Client: The target is fatty acid-binding protein 12 from Thoracicalcarea: MTIPGVYRHESSENLDAFFSAVGVPWVPRKIMCNSHPCVEVTDEGEDSFRIKTVTMLKTLDRKFKLGEKFEDSLMSGDKTENVIRREGDSLIQEQDSVKGKIVITRAFTEAGMDMTLEHKDSGVKATRHFRRRTTA

The starting nanobody is: QVQLQESGGGLVQPGGSLRLSCAASGSSIINYFMGWYRQDPGKGRELVALINPNGRTNYAGSVKGRFTISRDNAKNTVYLEMSSLKPEDTAVYYCNAVLFRGVFKFRDFWGQGTQVTVSS

Predicted structure:
Amino acid sequence: MTIPGVYRHESSENLDAFFSAVGVPWVPRKIMCNSHPCVEVTDEGEDSFRIKTVTMLKTLDRKFKLGEKFEDSLMSGDKTENVIRREGDSLIQEQDSVKGKIVITRAFTEAGMDMTLEHKDSGVKATRHFRRRTTA
Amino acid sequence: QVQLQESGGGLVQPGGSLRLSCAASGSSIINYFMGWYRQDPGKGRELVALINPNGRTNYAGSVKGRFTISRDNAKNTVYLEMSSLKPEDTAVYYCNAVLFRGVFKFRDFWGQGTQVTVSS
Repeated sequence: MTIPGVYRHESSENLDAFFSAVGVPWVPRKIMCNSHPCVEVTDEGEDSFRIKTVTMLKTLDRKFKLGEKFEDSLMSGDKTENVIRREGDSLIQEQDSVKGKIVITRAFTEAGMDMTLEHKDSGVKATRHFRRRTTA
Repeated sequence: QVQLQESGGGLVQPGGSLRLSCAASGSSIINYFMGWYRQDPGKGRELVALINPNGRTNYAGSVKGRFTISRDNAKNTVYLEMSSLKPEDTAVYYCNAVLFRGVFKFRDFWGQGTQVTVSS
């Protein structure tokens, strides 16, 4: 099983309800729910990864080391504190902000990547399903 | 502040085509996310098509392959080319403009809508 790869979004479930629970206003929420991002994951060595996400709104490009805290931002501009750990073929991200705790689980297979998003304060969960690009 | 005026709606038979226009005034739309939404009576608005400032587009699954959104920044206008129209495409169509400023602050503006009716 390999985590590095290029993943194209195919489908999502409950994403509108998830963004609503996080507090995303209606218009941006509709834009985000109809985004079909492309995610590139690169193994940087020494327990480090790079996740580049290309969306209609912006390109997010993050490098991180497993187990080390890093700061990021929500769409609202609110600061987030993040830690990502590896469990087998999964990357589990815990994100904390004034909007609450969000857990993002990325489960990788040869076929693709399944992303689960959970807003802990409300218990609302969403999923996003990505297909792995196999072009060499 | 931007003001939006839709036009081009009307009555069309199934399988027909229409072109909607959204003329903007007050400000240039060059940096705006532009979109078309539609609404049946008694239901919520739904997204139909989006185009960002760089020309990237996205479509609702129900219209993909049949509808095309485009922008002409020189004319300050956005279009929705609709083909292979179906009775379920009957709705009031609204133009929307969203300006994202800085750290994800945004302002949005709506037109008054144009009726599209596909008879069956």

Where do they meet?

Consultant: At a largely hydrophobic target surface: helical residues from W26 to N34, with loops around P25, M56 and M75. The nanobody's framework covers W26, CDR2 meets M56, and CDR3 reaches P25, P28 and M75. Numbering is sequential along each chain, not an antibody scheme. All structures and binding effects here are computed, not measured.

Client: What about I51K in CDR2, where the isoleucine only grazes target M56?

Consultant: Predicted affinity is essentially unchanged. The lysine makes no lasting contact, so this position probably contributes little. The starting design remains the parent.

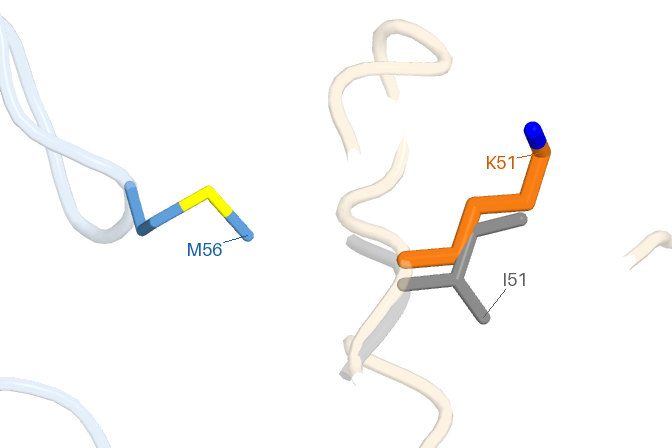
I51K beside target M56, with the old side chain gray, the new one orange and target residues blue. These views use one predicted model apiece and draw its polar contacts as dashes; a bond that most other predictions lack is treated as absent in the text.

Client: And N52Y+F100Y? In CDR2, N52 packs against target M56 and hydrogen-bonds to its backbone; in CDR3, F100 lies against target I31 and L57.

Consultant: The mutant scores far below the parent, with no reliable pose. Tyrosine may be too bulky at 52, or its hydroxyl unwelcome at 100, but neither explanation is isolated.

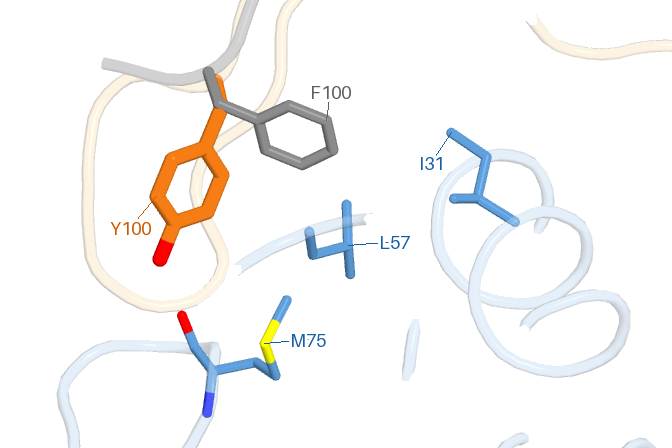
F100Y overlaid on the parent's pose, with target I31, L57 and M75.

Client: What does N58S do? This CDR2 asparagine touches target N34 and M56 and hydrogen-bonds to the N34 backbone.

Consultant: It brings a predicted gain and becomes the parent. Serine keeps that bond and the M56 contact, while binder V98 picks up target I31. The smaller side chain may let the surfaces settle closer.

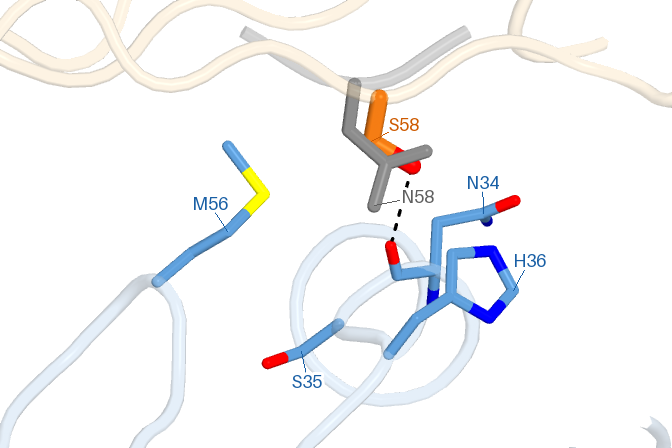
N58S with target N34, H36 and M56.

Client: How about F104Q+F106I in CDR3? F104 covers target G23 to P25, S76 and K99, and F106 rests on target P25 and P28.

Consultant: Predicted affinity falls. Glutamine merely brushes S76, and isoleucine retains only P28. New contacts elsewhere apparently cannot replace two broad aromatic faces.

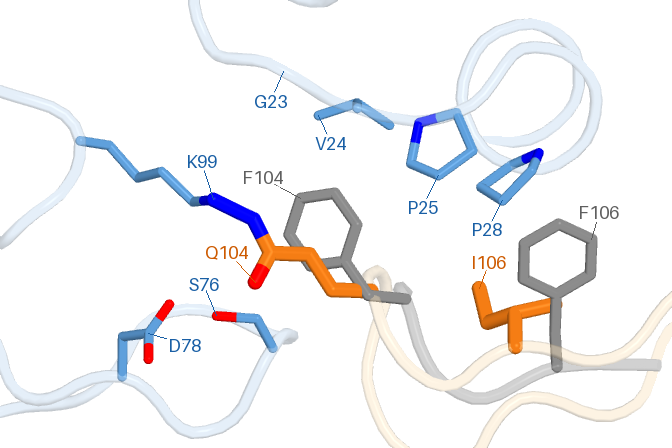
F104Q+F106I with target V24, P25, P28 and S76.

Client: And F33W+L50F+F100H? F33 in CDR1 touches target I31, M56 and L57; L50 in CDR2 touches I31 and M56; F100 touches P28, I31 and L57.

Consultant: That is a large predicted loss. The bigger residues at 33 and 50 keep their partners, but histidine hardly reaches L57. Lost hydrophobic packing or crowding could be responsible.

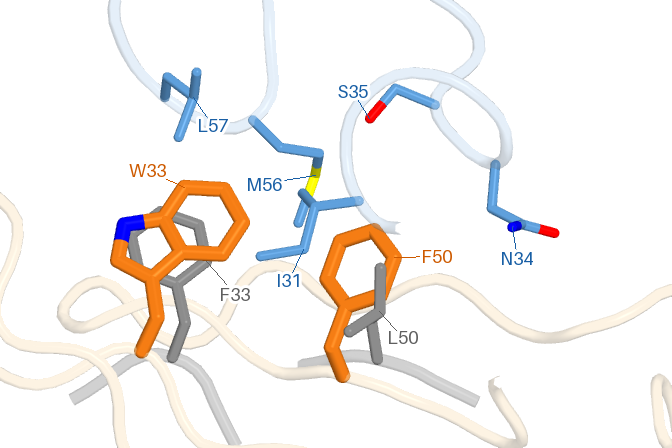
F33W+L50F with target I31, M56 and L57.

Client: What about R56M+F104Y? In this parent, CDR2's R56 touches target M56 and hydrogen-bonds to the H36 backbone, while F104 spans target G23 to P25, S76 and K99.

Consultant: It comes out ahead in the prediction and is the new parent. Methionine gives up the bond but stays against target M56, a nonpolar match. Tyrosine keeps the ring's contacts and adds a hydrogen bond to the target's V22 backbone. Either could explain the gain.

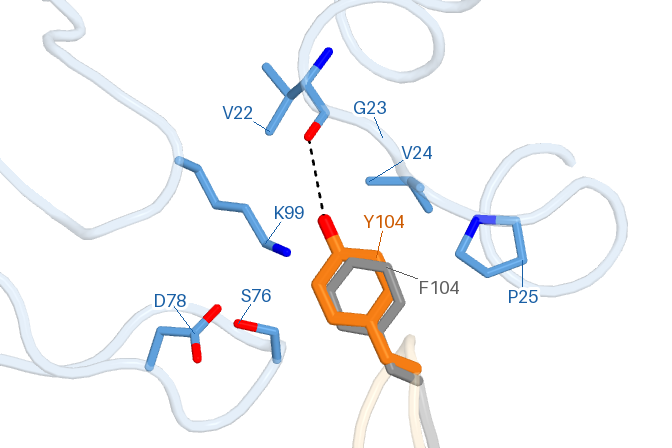
F104Y with target V22, P25, S76 and K99.

Client: And F33H+F106A? F33 sits against target M56 and L57, and F106 against P25 and P28.

Consultant: It is predicted to bind worse. Histidine keeps L57 and hydrogen-bonds to the target's M56 backbone, but alanine scarcely reaches P28. The lost nonpolar surface probably outweighs the added bond.

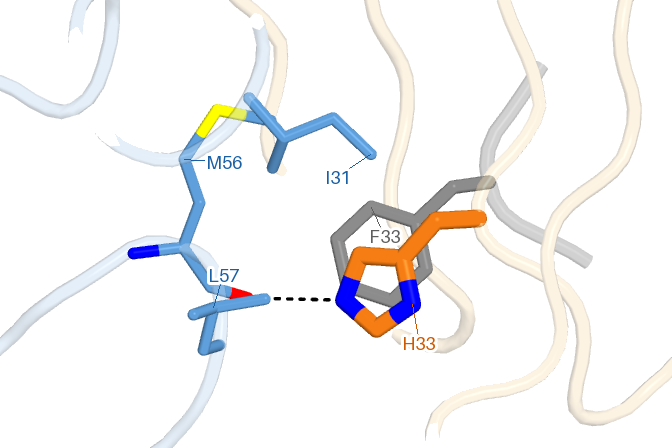
F33H with target I31, M56 and L57.

Client: How does Y59F+F106L fare? Y59 in CDR2 grazes target N34, and F106 covers the same two prolines.

Consultant: Predicted affinity falls sharply. F59 has no persistent contact, and leucine holds P28 but loses P25. A flat ring may suit prolines better, though these small contact changes don't explain so large a drop.

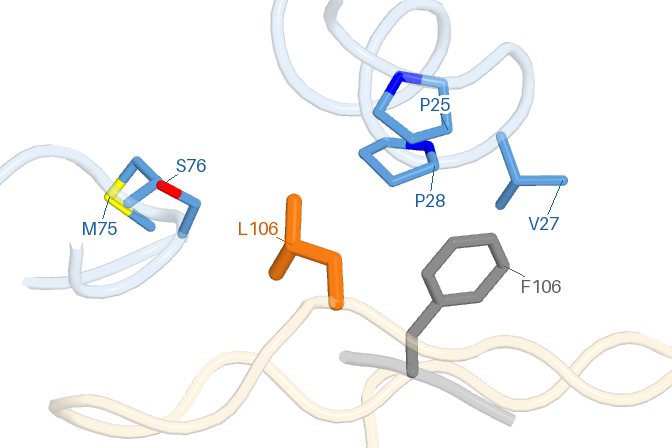
F106L with target P25, V27 and P28.

Client: What of L50I+G102N? L50 contacts target I31 and M56, and G102 in CDR3 only skims target M75.

Consultant: This mutant scores above the parent and replaces it. Isoleucine keeps both partners, while asparagine packs against target M75 and S76 and hydrogen-bonds to the S76 backbone. That added grip is a plausible cause, although isoleucine may also fit better.

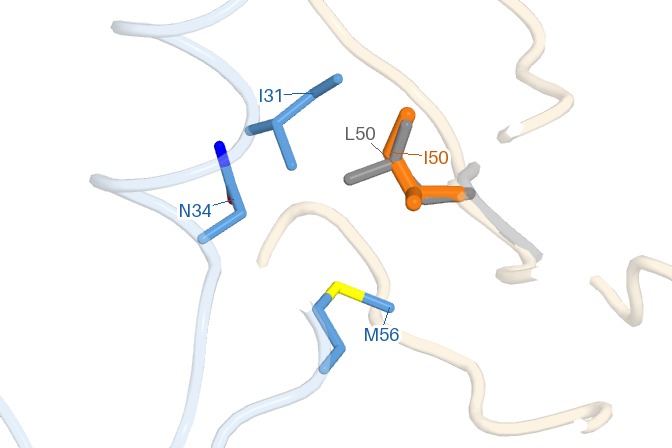
L50I with target I31, N34 and M56.

Client: And M56R+S58N+Y104F? Binder M56 and S58 both touch target M56, with S58 bonded to the N34 backbone. Y104 covers the patch around target P25 and bonds to V22.

Consultant: Restoring these starting residues gives a predicted loss. The packing partners persist, but the V22 bond goes with the hydroxyl. This agrees with the earlier gains without showing which reversal costs most.

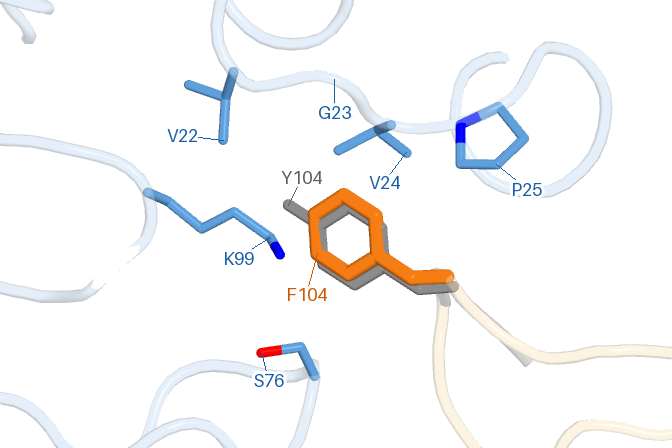
Y104F with target V22, P25, S76 and K99.

Client: What about F33G+N96W? F33 meets target I31, M56 and L57, whereas N96 in CDR3 is just within reach of target V27.

Consultant: It comes out far behind in the prediction, and its pose is too uncertain to read contacts from. Glycine removes a hydrophobic ring and tryptophan adds considerable bulk; either might disrupt docking.

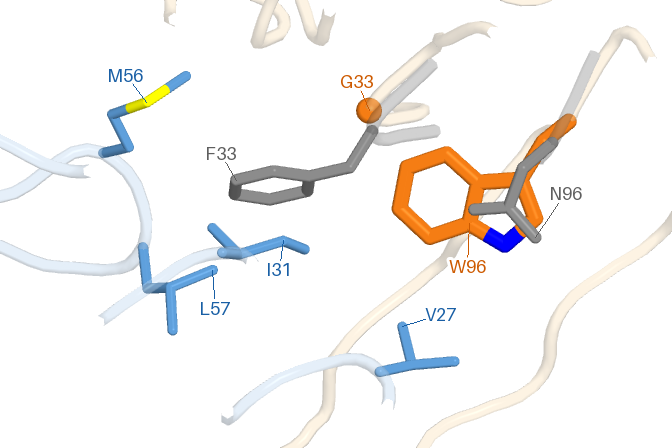
F33G+N96W with target V27, I31, M56 and L57.

Client: And V98P+D108Y in CDR3? Both original residues lightly touch target V27, and V98 also grazes I31.

Consultant: It is predicted to bind much worse. Both new residues pack against V27, so the contacts offer little explanation. Proline may distort the loop, or tyrosine may displace it.

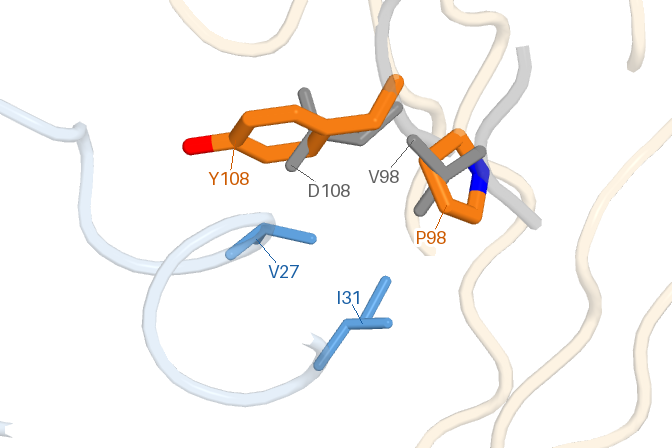
V98P+D108Y with target V27 and I31.

Client: What does R101K do? This CDR3 arginine has no stable partner on the target.

Consultant: It scores level with the parent, which stays. Lysine keeps the positive charge and likewise makes no lasting contact, so the interface probably sees little difference.

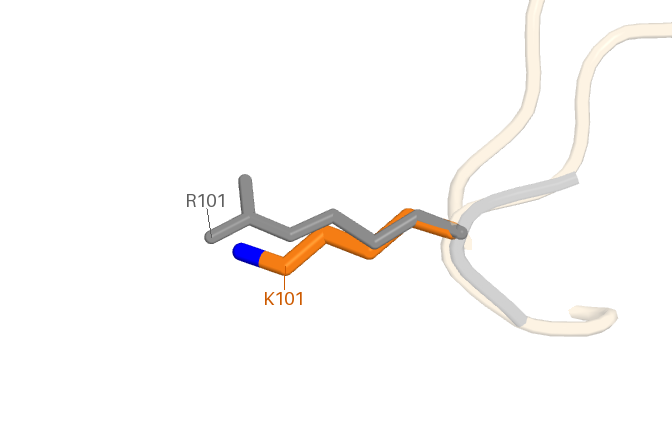
R101K, with no target residue close enough to draw.

Client: How about N52D+F106W? N52 touches target M56 and bonds to its backbone, and F106 lies on target P25 and P28.

Consultant: The predicted loss is large. Aspartate loses the bond, tryptophan loses P25, and binder I50, M56 and S58 all slip off target M56. Aspartate lacks asparagine's hydrogen-bond donor, which could loosen CDR2, but the larger ring may share the blame.

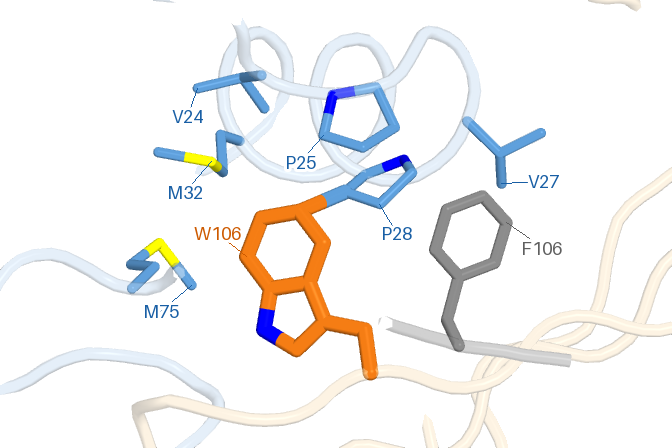
F106W with target P25, V27 and P28.

Client: And F106Q alone, replacing the ring on target P25 and P28?

Consultant: It scores below the parent. Glutamine still touches both prolines, but the hydrogen bonds from binder N102 to target S76 and from binder Y104 to target V22 disappear. In this parent, the ring seems to help position CDR3.

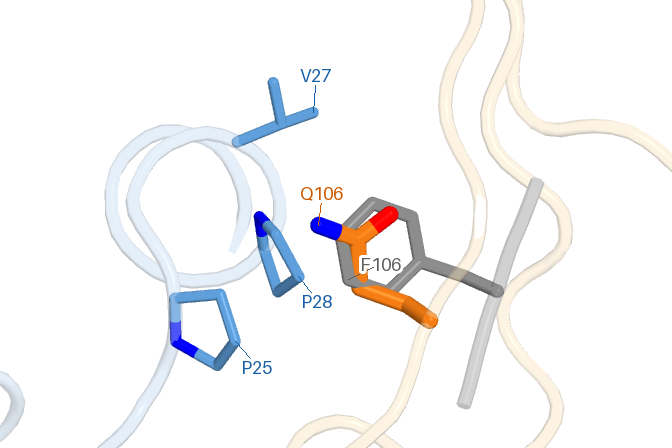
F106Q with target P25, V27 and P28.

Client: What about V103M+Y104F+F106Q? V103 in CDR3 touches target P28, M32 and M75; Y104 covers G23 to P25, S76 and K99 and bonds to V22; F106 rests on P25 and P28.

Consultant: Predicted affinity rises, and this mutant is carried forward. CDR3 repacks: M103 meets target P28 and L57, F104 moves onto P28, M32, M75 and S76, and Q106 keeps P25. Since F106Q alone gives a predicted loss, context matters. The relocated F104 may take over the covering of P28, though no single substitution can be credited.

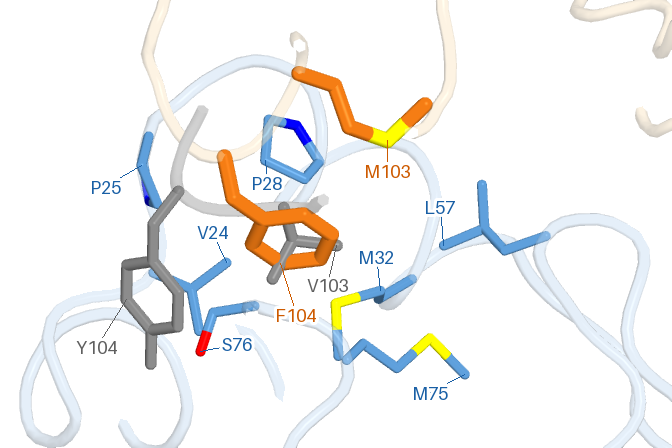
V103M+Y104F with target P28, M32, L57 and M75.

Client: Which design is best overall?

Consultant: That one, carrying L50I+R56M+N58S+G102N+V103M+F106Q relative to the start. It is predicted to bind far better than the starting nanobody, with a confidently modelled interface.

Its sequence is: QVQLQESGGGLVQPGGSLRLSCAASGSSIINYFMGWYRQDPGKGRELVAIINPNGMTSYAGSVKGRFTISRDNAKNTVYLEMSSLKPEDTAVYYCNAVLFRNMFKQRDFWGQGTQVTVSS

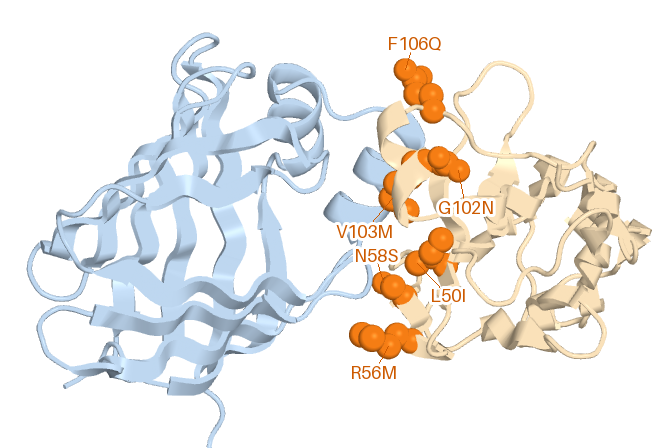
The final complex, with the target pale blue, the binder pale orange and side chains that differ from the start as orange spheres.

Client: So what does this target want from a binder?

Consultant: The predictions favor hydrophobic coverage, anchored by hydrogen bonds to the target's backbone. Around target I31, M56 and L57, they favor phenylalanine at binder 33 and 100 and aliphatic side chains at 50 and 56. Binder N52 and the small, polar S58 bond to target M56 and N34 respectively. Framework Y37, R45 and W110, never varied here, cover target W26.

In CDR3, the predictions favor an aromatic residue at 104 and a ring over target P28, supplied by either F106 or F104 alongside M103. Asparagine at 102 accompanies a predicted gain, though its contacts don't persist in the final design. Binder 51 and 101 tolerate lysine.

They argue against replacing F106 on its own. They also suggest avoiding changes to F33, N52 or F100, proline at 98, and bulky rings at 96 or 108, although those warnings all come from combined substitutions.